Designing a nanobody against a bacterial PEP-utilizing enzyme

Target, a bacterial PEP-utilizing enzyme or one domain of it: MNRMSDPLVSGIGVCPGVVRGEAKVLRSERDIEELRPGKIIVIPHSSPLYAVALMSASGVICENGGRLSHICTIAMEMGIPCITQATRAMEIILDGQTVFLDASSGLVYDDSIKGL

Starting nanobody: QVQLVESGGGSVQAGGSLRLSCVASGDISSLNLLGWFRQAPGKEREGVAALNKDKGILYYADSVKGRFTVSLDNAKNTVYLQMNSLKPEDTALYYCAATSRKFGRPLKPEAYDYWGQGTQVTVSA

Computed backbone of the complex, before any changes:
Amino acid sequence: MNRMSDPLVSGIGVCPGVVRGEAKVLRSERDIEELRPGKIIVIPHSSPLYAVALMSASGVICENGGRLSHICTIAMEMGIPCITQATRAMEIILDGQTVFLDASSGLVYDDSIKGL
Amino acid sequence: QVQLVESGGGSVQAGGSLRLSCVASGDISSLNLLGWFRQAPGKEREGVAALNKDKGILYYADSVKGRFTVSLDNAKNTVYLQMNSLKPEDTALYYCAATSRKFGRPLKPEAYDYWGQGTQVTVSA
């Protein structure tokens, strides 16, 4: 019996790793100011605005951008699981949603109520 | 200032399982990455699995993903490597490693400052 649902989104793995955590969808500077350590951040693109958030993040789901963007490069250097080109991630992933990020496979799963 | 002691190695037939343990002691409160490496005769040491203690991130080499599981028991300061569905290709000396560095690639030996002496795993066909 398959205990995993279909992925919420998929993208290109930039920095490998698997992590379970609460998503924080970053739309504004206020969202960044409210960010607590250990969240899986969801961002629309590589921007200096989000680089500070990366330092406290446990994972990164980036909607747009190439593998060599500054956010992806920093994630690789810090060993933070990171995917990019996760089309519609900002729309599909809900702020506060518990997700399972498998950046090695480029897949994100809903894990909000399962003890996986 | 950090000591790592591996145990749990041994001989097993292909398809079998082993659980490796690594007890960390000394000045361990600042450790960030804890990892397992292996080295077969004539080969370079390679990363097998690792974890980031503070962020809860797990890392696996492609060759072991789905078969091996790394975990940490904070109360015992012990890192485990559960190895299932073992293959002869998994035969190697397995090392526990640790570092307090906040940067570095978790499956690369260069990221790690402290090393155990290793425990042998032998998988026969």

The site combined the target's Pro16 to Val19 stretch, two helical segments with their adjoining loops (Leu54 to Ser58 and Met76 to Pro81), and Asp102, Ser104 and Ser105. Numbering is sequential along each chain and follows no antibody scheme. All structures and effects on binding came from a model's predictions, and none was measured.

In the starting nanobody's CDR2, Lys55 hydrogen-bonded to target Ala57 and Ser58, Ile57 rested on target Val19 and Pro81, and Leu58 lay against target Val18, pairing backbone to backbone. Binder Tyr59 covered target Gly17 and bonded to the backbone of target Gly79. Framework Lys65 formed a salt bridge with target Asp102 and a hydrogen bond with target Ser105, while CDR3 Phe103 leaned on target Met78. Each candidate was built from and compared with the best design so far, called the parent.

The first candidate combined asparagine 52 to arginine and lysine 55 to arginine in CDR2 with arginine 105 to proline in CDR3, and the modelled interface improved. Arg55 kept the lysine's bonds, added one to the backbone of target Met55, and settled against target Ser56 and Ala57. Arg52 grazed target Met78 and Gly79, while position 105 lost its faint touch on target Met76. Elsewhere, binder Phe103 reached target Met55, Lys65 met target Ser104, and Gly104 gained a backbone hydrogen bond with target Met78. No single swap could be credited, and all three were carried forward.

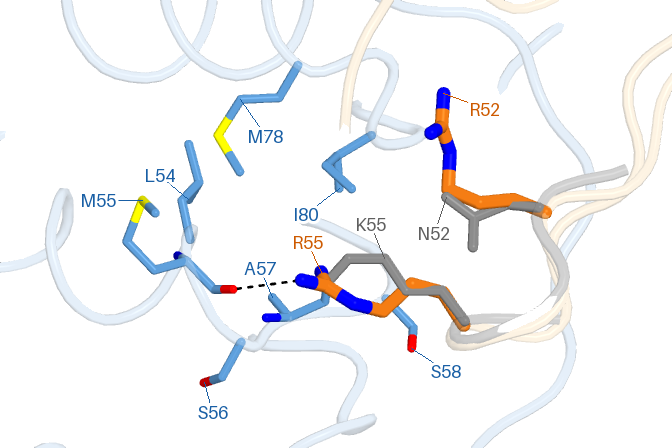
Lysine 55 to arginine and asparagine 52 to arginine near target Leu54 to Ser58 and Met78, with old side chains gray, new ones orange and target residues blue. These views use one predicted model apiece and draw its polar contacts as dashes; the discussion ignores those that don't recur across predictions.

Threonine 99 to serine, in CDR3, ranked better and joined the parent. Neither residue made steady contact with the target, so the contacts did not explain the gain.

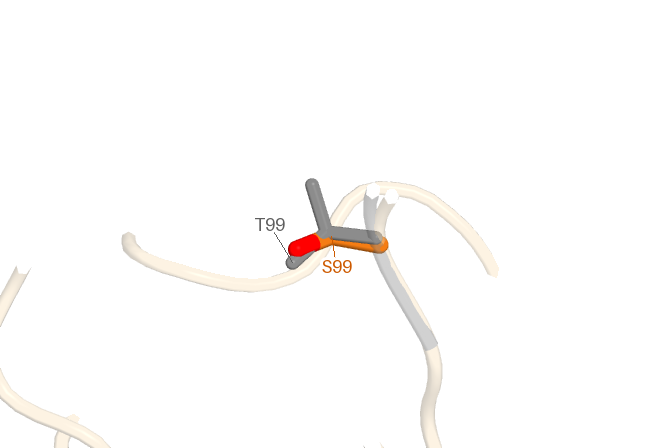
Threonine 99 to serine, with no target residue near enough to draw.

With lysine 102 to leucine, also in CDR3, predicted affinity fell. The swap replaced a charged side chain with a hydrophobic one, but neither engaged the target consistently and the cause remained unclear. The parent kept its lysine.

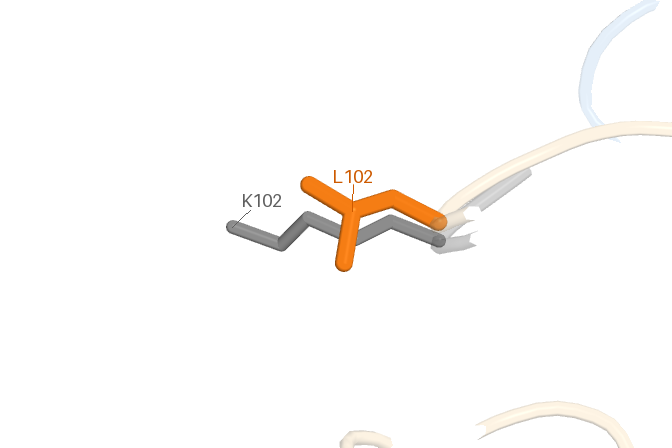
Lysine 102 to leucine, with no target residue in range.

In CDR1, leucine 33 to methionine was predicted to weaken binding and was dropped. Position 33 had no lasting target contact in either form. Binder Arg52 gained a hydrogen bond to the backbone of target Met78 and Ile57 met target Ser58, additions that left the decline unexplained.

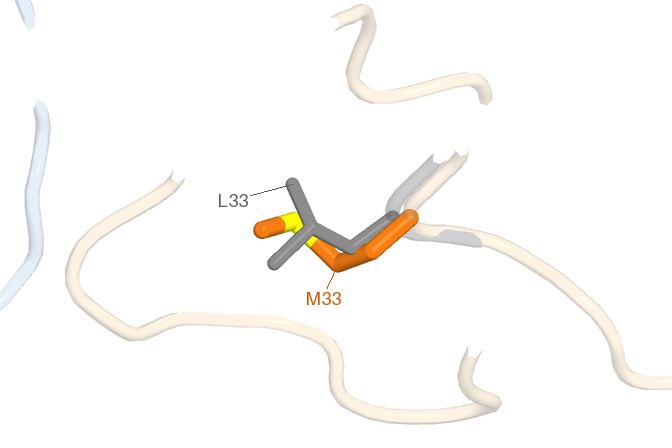
Leucine 33 to methionine, with no target residue close by.

The next candidate joined arginine 55 to glutamate and glycine 56 to phenylalanine in CDR2 with proline 105 to tyrosine in CDR3. It ranked far worse and was discarded, having no reliable placement on the target. In the parent, Arg55 had donated hydrogen bonds to the target backbone, which a glutamate side chain ordinarily cannot do. Gly56 had skimmed target Val18 and Val19, and Pro105 target Glu77, so aromatic rings might also have caused crowding. The effects could not be separated.

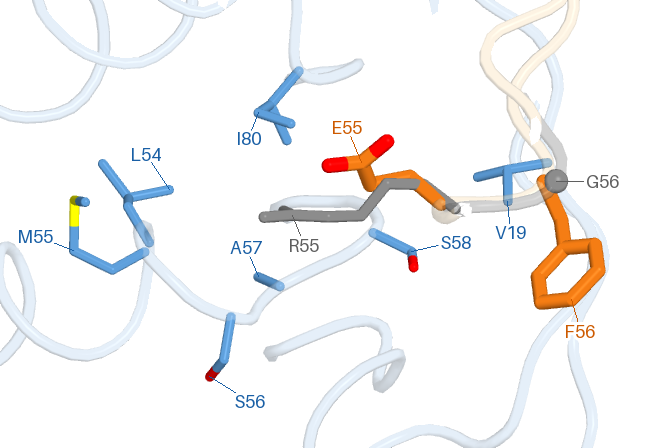
Arginine 55 to glutamate and glycine 56 to phenylalanine, laid onto the parent's pose beside target Val19 and Leu54 to Ser58.

Phenylalanine 103 to valine, in CDR3, was predicted to be severely damaging. The ring had spanned target Met55 and Met78, whereas valine reached only Met78. Binder Gly104 also lost its backbone bond to that residue, although Arg52 gained one. Aromatic rings fit well against methionines, and the smaller valine probably could not fill this patch or steady the neighboring backbone. Phe103 stayed.

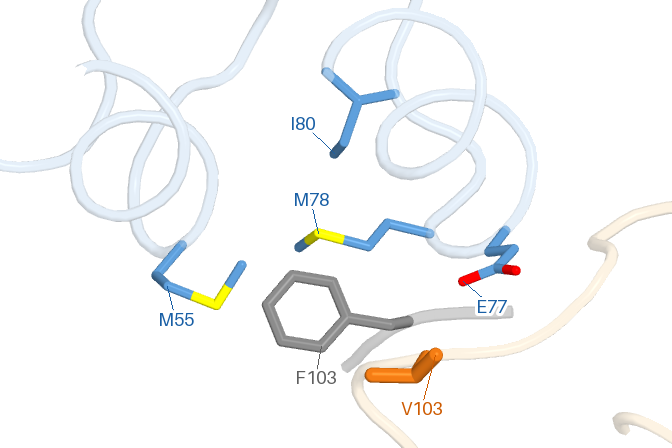
Phenylalanine 103 to valine among target Met55, Glu77, Met78 and Ile80.

The modelled interface deteriorated with the adjacent swap, glycine 104 to serine, which was not kept. Glycine's backbone bond with target Met78 gave way to glancing contact with target Glu77 and Met78, while binder Arg52 again bonded to the Met78 backbone. Glycine can adopt backbone angles that are costly for other residues, and its bond may have depended on that freedom.

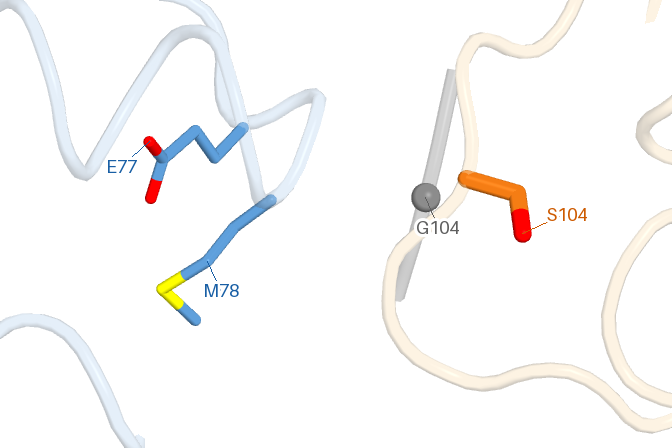
Glycine 104 to serine beside target Glu77 and Met78.

Isoleucine 57 to threonine, leucine 58 to phenylalanine and tyrosine 59 to asparagine were made together in CDR2, and predicted affinity fell sharply. No trustworthy complex emerged. The original residues had rested on target Val19, Pro81 and Gly17 and bonded to the backbones of target Val18 and Gly79. Smaller polar side chains at binder positions 57 and 59 plausibly gave up much of this fit, though no swap could be singled out. The parent was unchanged.

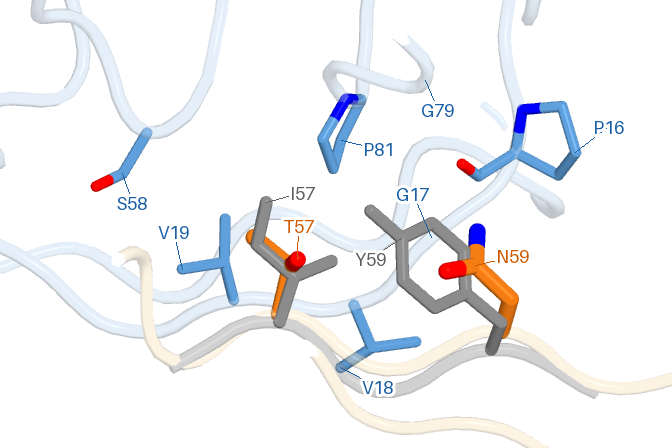
Isoleucine 57 to threonine and tyrosine 59 to asparagine, laid onto the parent's pose near target Pro16 to Val19, Gly79 and Pro81.

Proline 106 to glycine, in CDR3, was predicted to be advantageous and was adopted. Proline had only brushed target Gly79, and glycine made no steady contact. Binder Lys65 regained its hydrogen bond to target Ser105, while Tyr59 no longer lay against target Gly17. A more flexible loop may have let the nanobody settle differently, but the local contacts offered no clear reason.

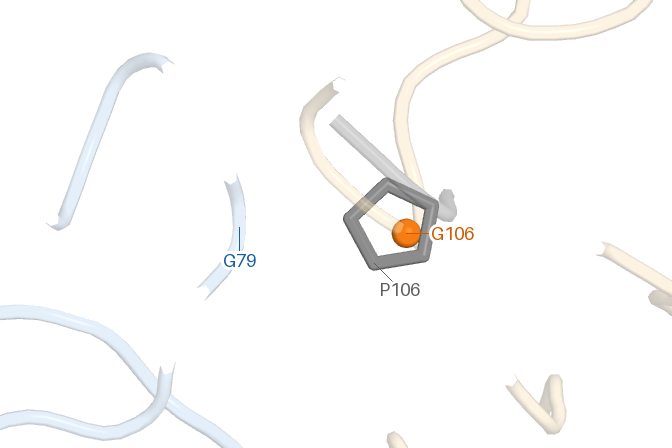
Proline 106 to glycine beside target Gly79.

A candidate carrying arginine 52 to glycine in CDR2, plus glycine 104 to serine and proline 105 to alanine in CDR3, ranked far worse and was set aside. Its position on the target was uncertain. The parent's Arg52 and Pro105 had lightly touched the target's Met76 to Gly79 segment, where Gly104 made its backbone bond. Serine alone had done less harm in an earlier parent, suggesting that the other swaps or the changed loop added to the loss.

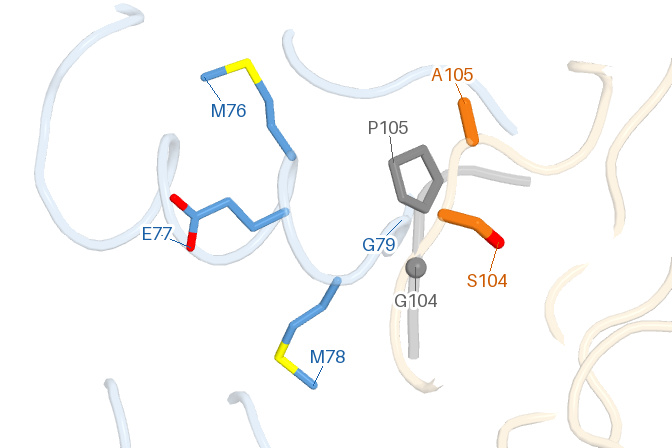
Glycine 104 to serine and proline 105 to alanine along target Met76 to Gly79.

Arginine 52 to lysine, in CDR2, was predicted to weaken binding, so arginine remained. Lysine kept the positive charge and bonded to the backbone of target Met78, where arginine had merely grazed target Met78 and Gly79. The contacts did not account for the loss, and once more an extra hydrogen bond at this spot did not mean a better design.

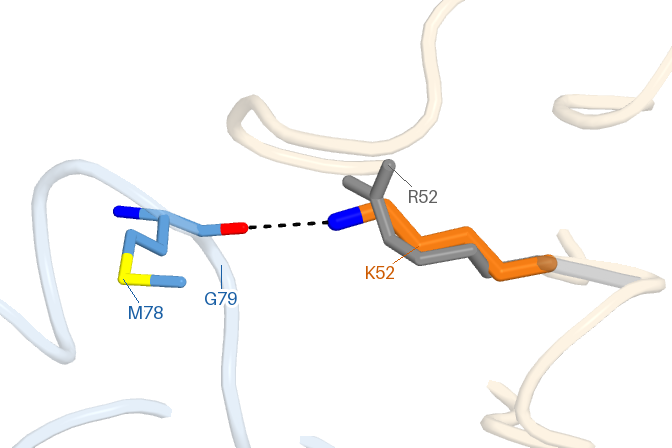
Arginine 52 to lysine next to target Met78 and Gly79.

Arginine 55 to glutamate, this time alone, made the modelled interface deteriorate greatly and was rejected. In the parent, this CDR2 arginine bonded to the backbones of target Leu54, Met55 and Ala57 and lay against target Ser56, Ser58 and Ile80. With glutamate, no dependable arrangement was found. Carbonyl oxygens exposed at the end of a helix suit a positive hydrogen-bond donor and would probably repel a carboxylate.

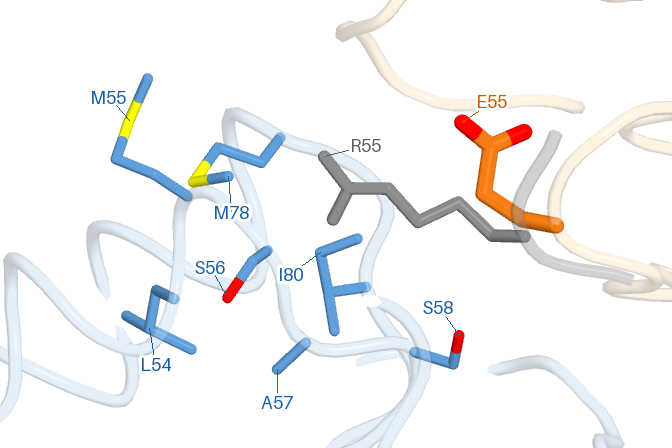
Arginine 55 to glutamate, laid onto the parent's pose by target Leu54 to Ser58 and Ile80.

At the same position, arginine 55 to glutamine ranked far worse and was not retained. This candidate also lacked a convincing placement. Glutamine is neutral and can donate hydrogen bonds, so repulsion could not explain both results. The target's helix end seemed to need arginine's reach, positive charge or broad set of donors.

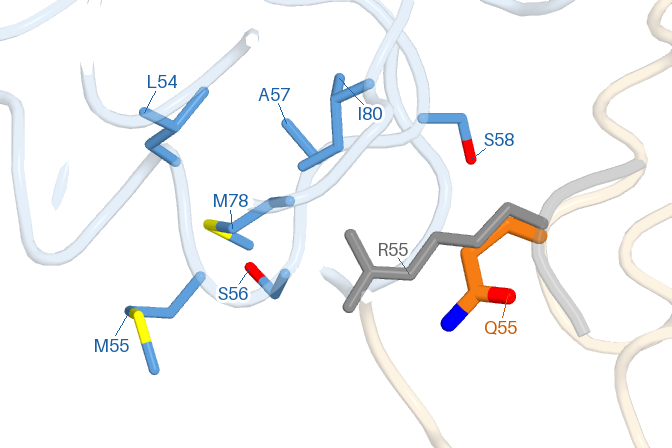
Arginine 55 to glutamine near target Leu54 to Ser58, Met78 and Ile80.

Predicted affinity fell with leucine 58 to glutamate in CDR2. The backbone bond with target Val18 survived, but the side chain no longer nestled against that valine. A charged group was presumably a poorer partner for the hydrophobic surface, and leucine was kept.

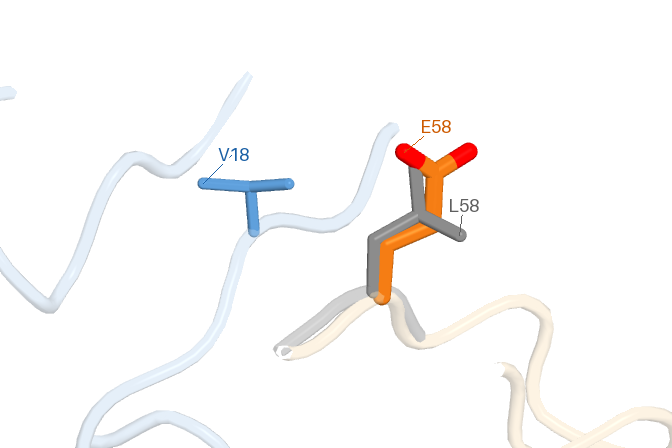
Leucine 58 to glutamate beside target Val18.

Glycine 104 to tyrosine, in CDR3, was predicted to weaken binding greatly and went no further. Tyrosine lost the backbone bond with target Met78 and only skimmed that residue, and binder Leu58 lost its packing against target Val18. New contacts from Arg52 to target Met78 and from Ile57 to target Ile80 did not compensate. Since serine had broken the same bond, even a small side chain appeared unwelcome here, with bulk perhaps adding to the cost.

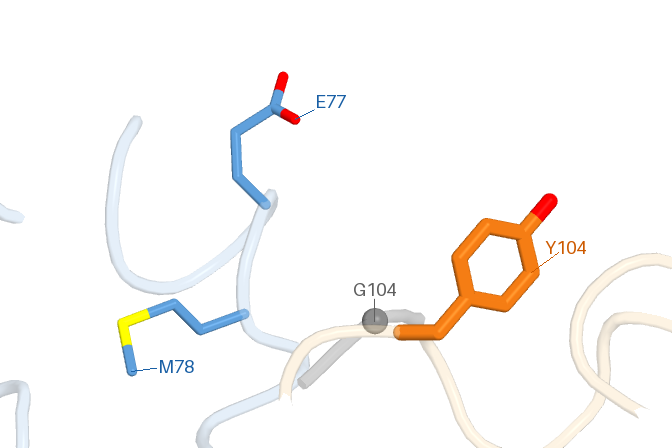
Glycine 104 to tyrosine next to target Glu77 and Met78.

Tyrosine 59 to histidine, in CDR2, was predicted to be highly damaging, and the parent stood. Tyrosine had bonded to the backbone of target Gly79, whereas the histidine candidate could not be positioned with confidence. Histidine is also aromatic and polar, but it was probably too short to stand in for the tyrosine hydroxyl.

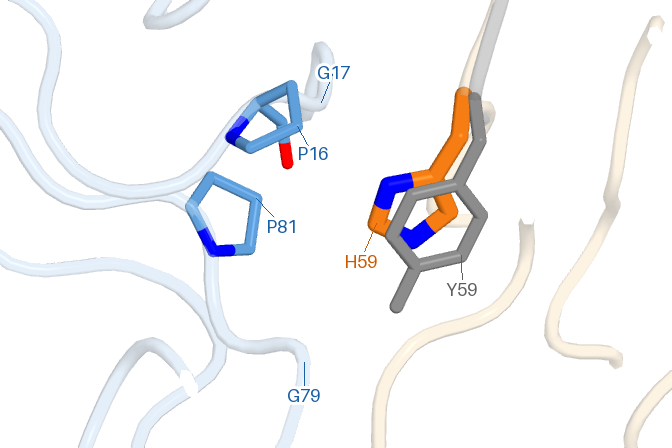
Tyrosine 59 to histidine, laid onto the parent's pose near target Pro16, Gly17, Gly79 and Pro81.

Proline 105 to histidine, in CDR3, was predicted to be tolerated, ranking about level with the parent. Proline had faint contacts with target Met76, Glu77 and Gly79, while histidine bonded to the backbone of target Pro16 and rested on target Gly79. The loss of proline's rigidity may have offset these gains. Proline stayed in place.

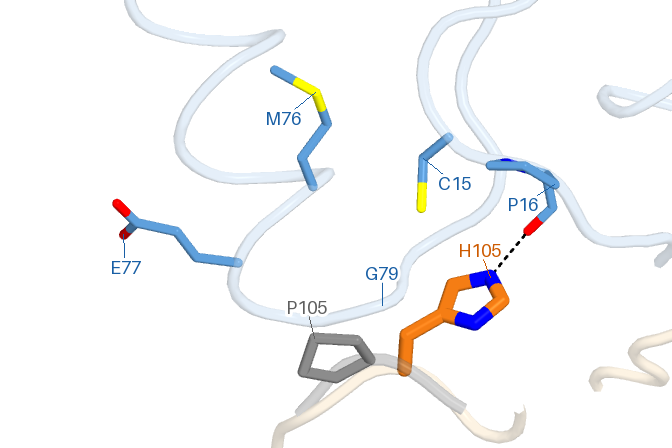
Proline 105 to histidine among target Pro16, Met76, Glu77 and Gly79.

The best design overall ranked far better than the start and had a confidently predicted interface. It carried asparagine 52 to arginine, lysine 55 to arginine, threonine 99 to serine, arginine 105 to proline and proline 106 to glycine.

Final nanobody: QVQLVESGGGSVQAGGSLRLSCVASGDISSLNLLGWFRQAPGKEREGVAALRKDRGILYYADSVKGRFTVSLDNAKNTVYLQMNSLKPEDTALYYCAASSRKFGPGLKPEAYDYWGQGTQVTVSA

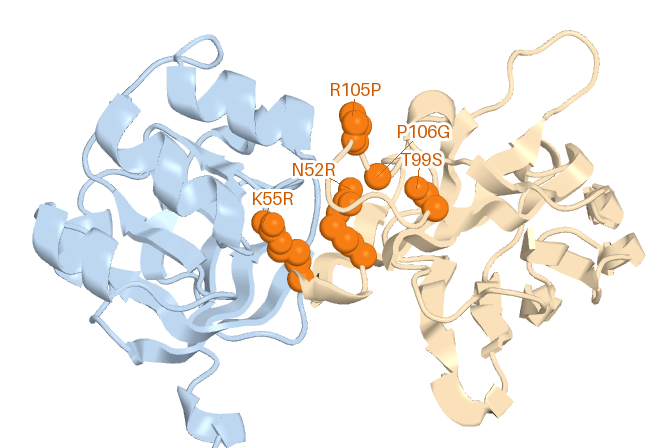
The whole final complex, with the target pale blue, the binder pale orange and side chains that differ from the start as orange spheres.

The predictions favored a binder that met this target's exposed backbone with hydrogen bonds and covered the hydrophobic patches nearby. In CDR2, that meant a long, positive arginine at 55 for the helix end around target Leu54 to Ala57, a hydrophobic leucine at 58 against target Val18, and a tyrosine at 59 reaching target Gly79. In CDR3, it meant an aromatic phenylalanine at 103 across target Met55 and Met78, followed by a glycine at 104 pairing with the Met78 backbone. Binder Ile57 on target Val19 and Pro81, and Lys65 at target Asp102 and Ser105, completed the interface, though neither was swapped alone.

The predictions disfavored glutamate or glutamine at binder position 55, glutamate at 58, the shorter replacements tried at 59 and 103, and added side chains at 104. Away from the main contacts they preferred Leu33, Arg52, Ser99, Lys102 and Gly106 in the binder, for unclear reasons, and accepted proline or histidine at 105. Preserving the central contacts counted for more than adding hydrogen bonds around them.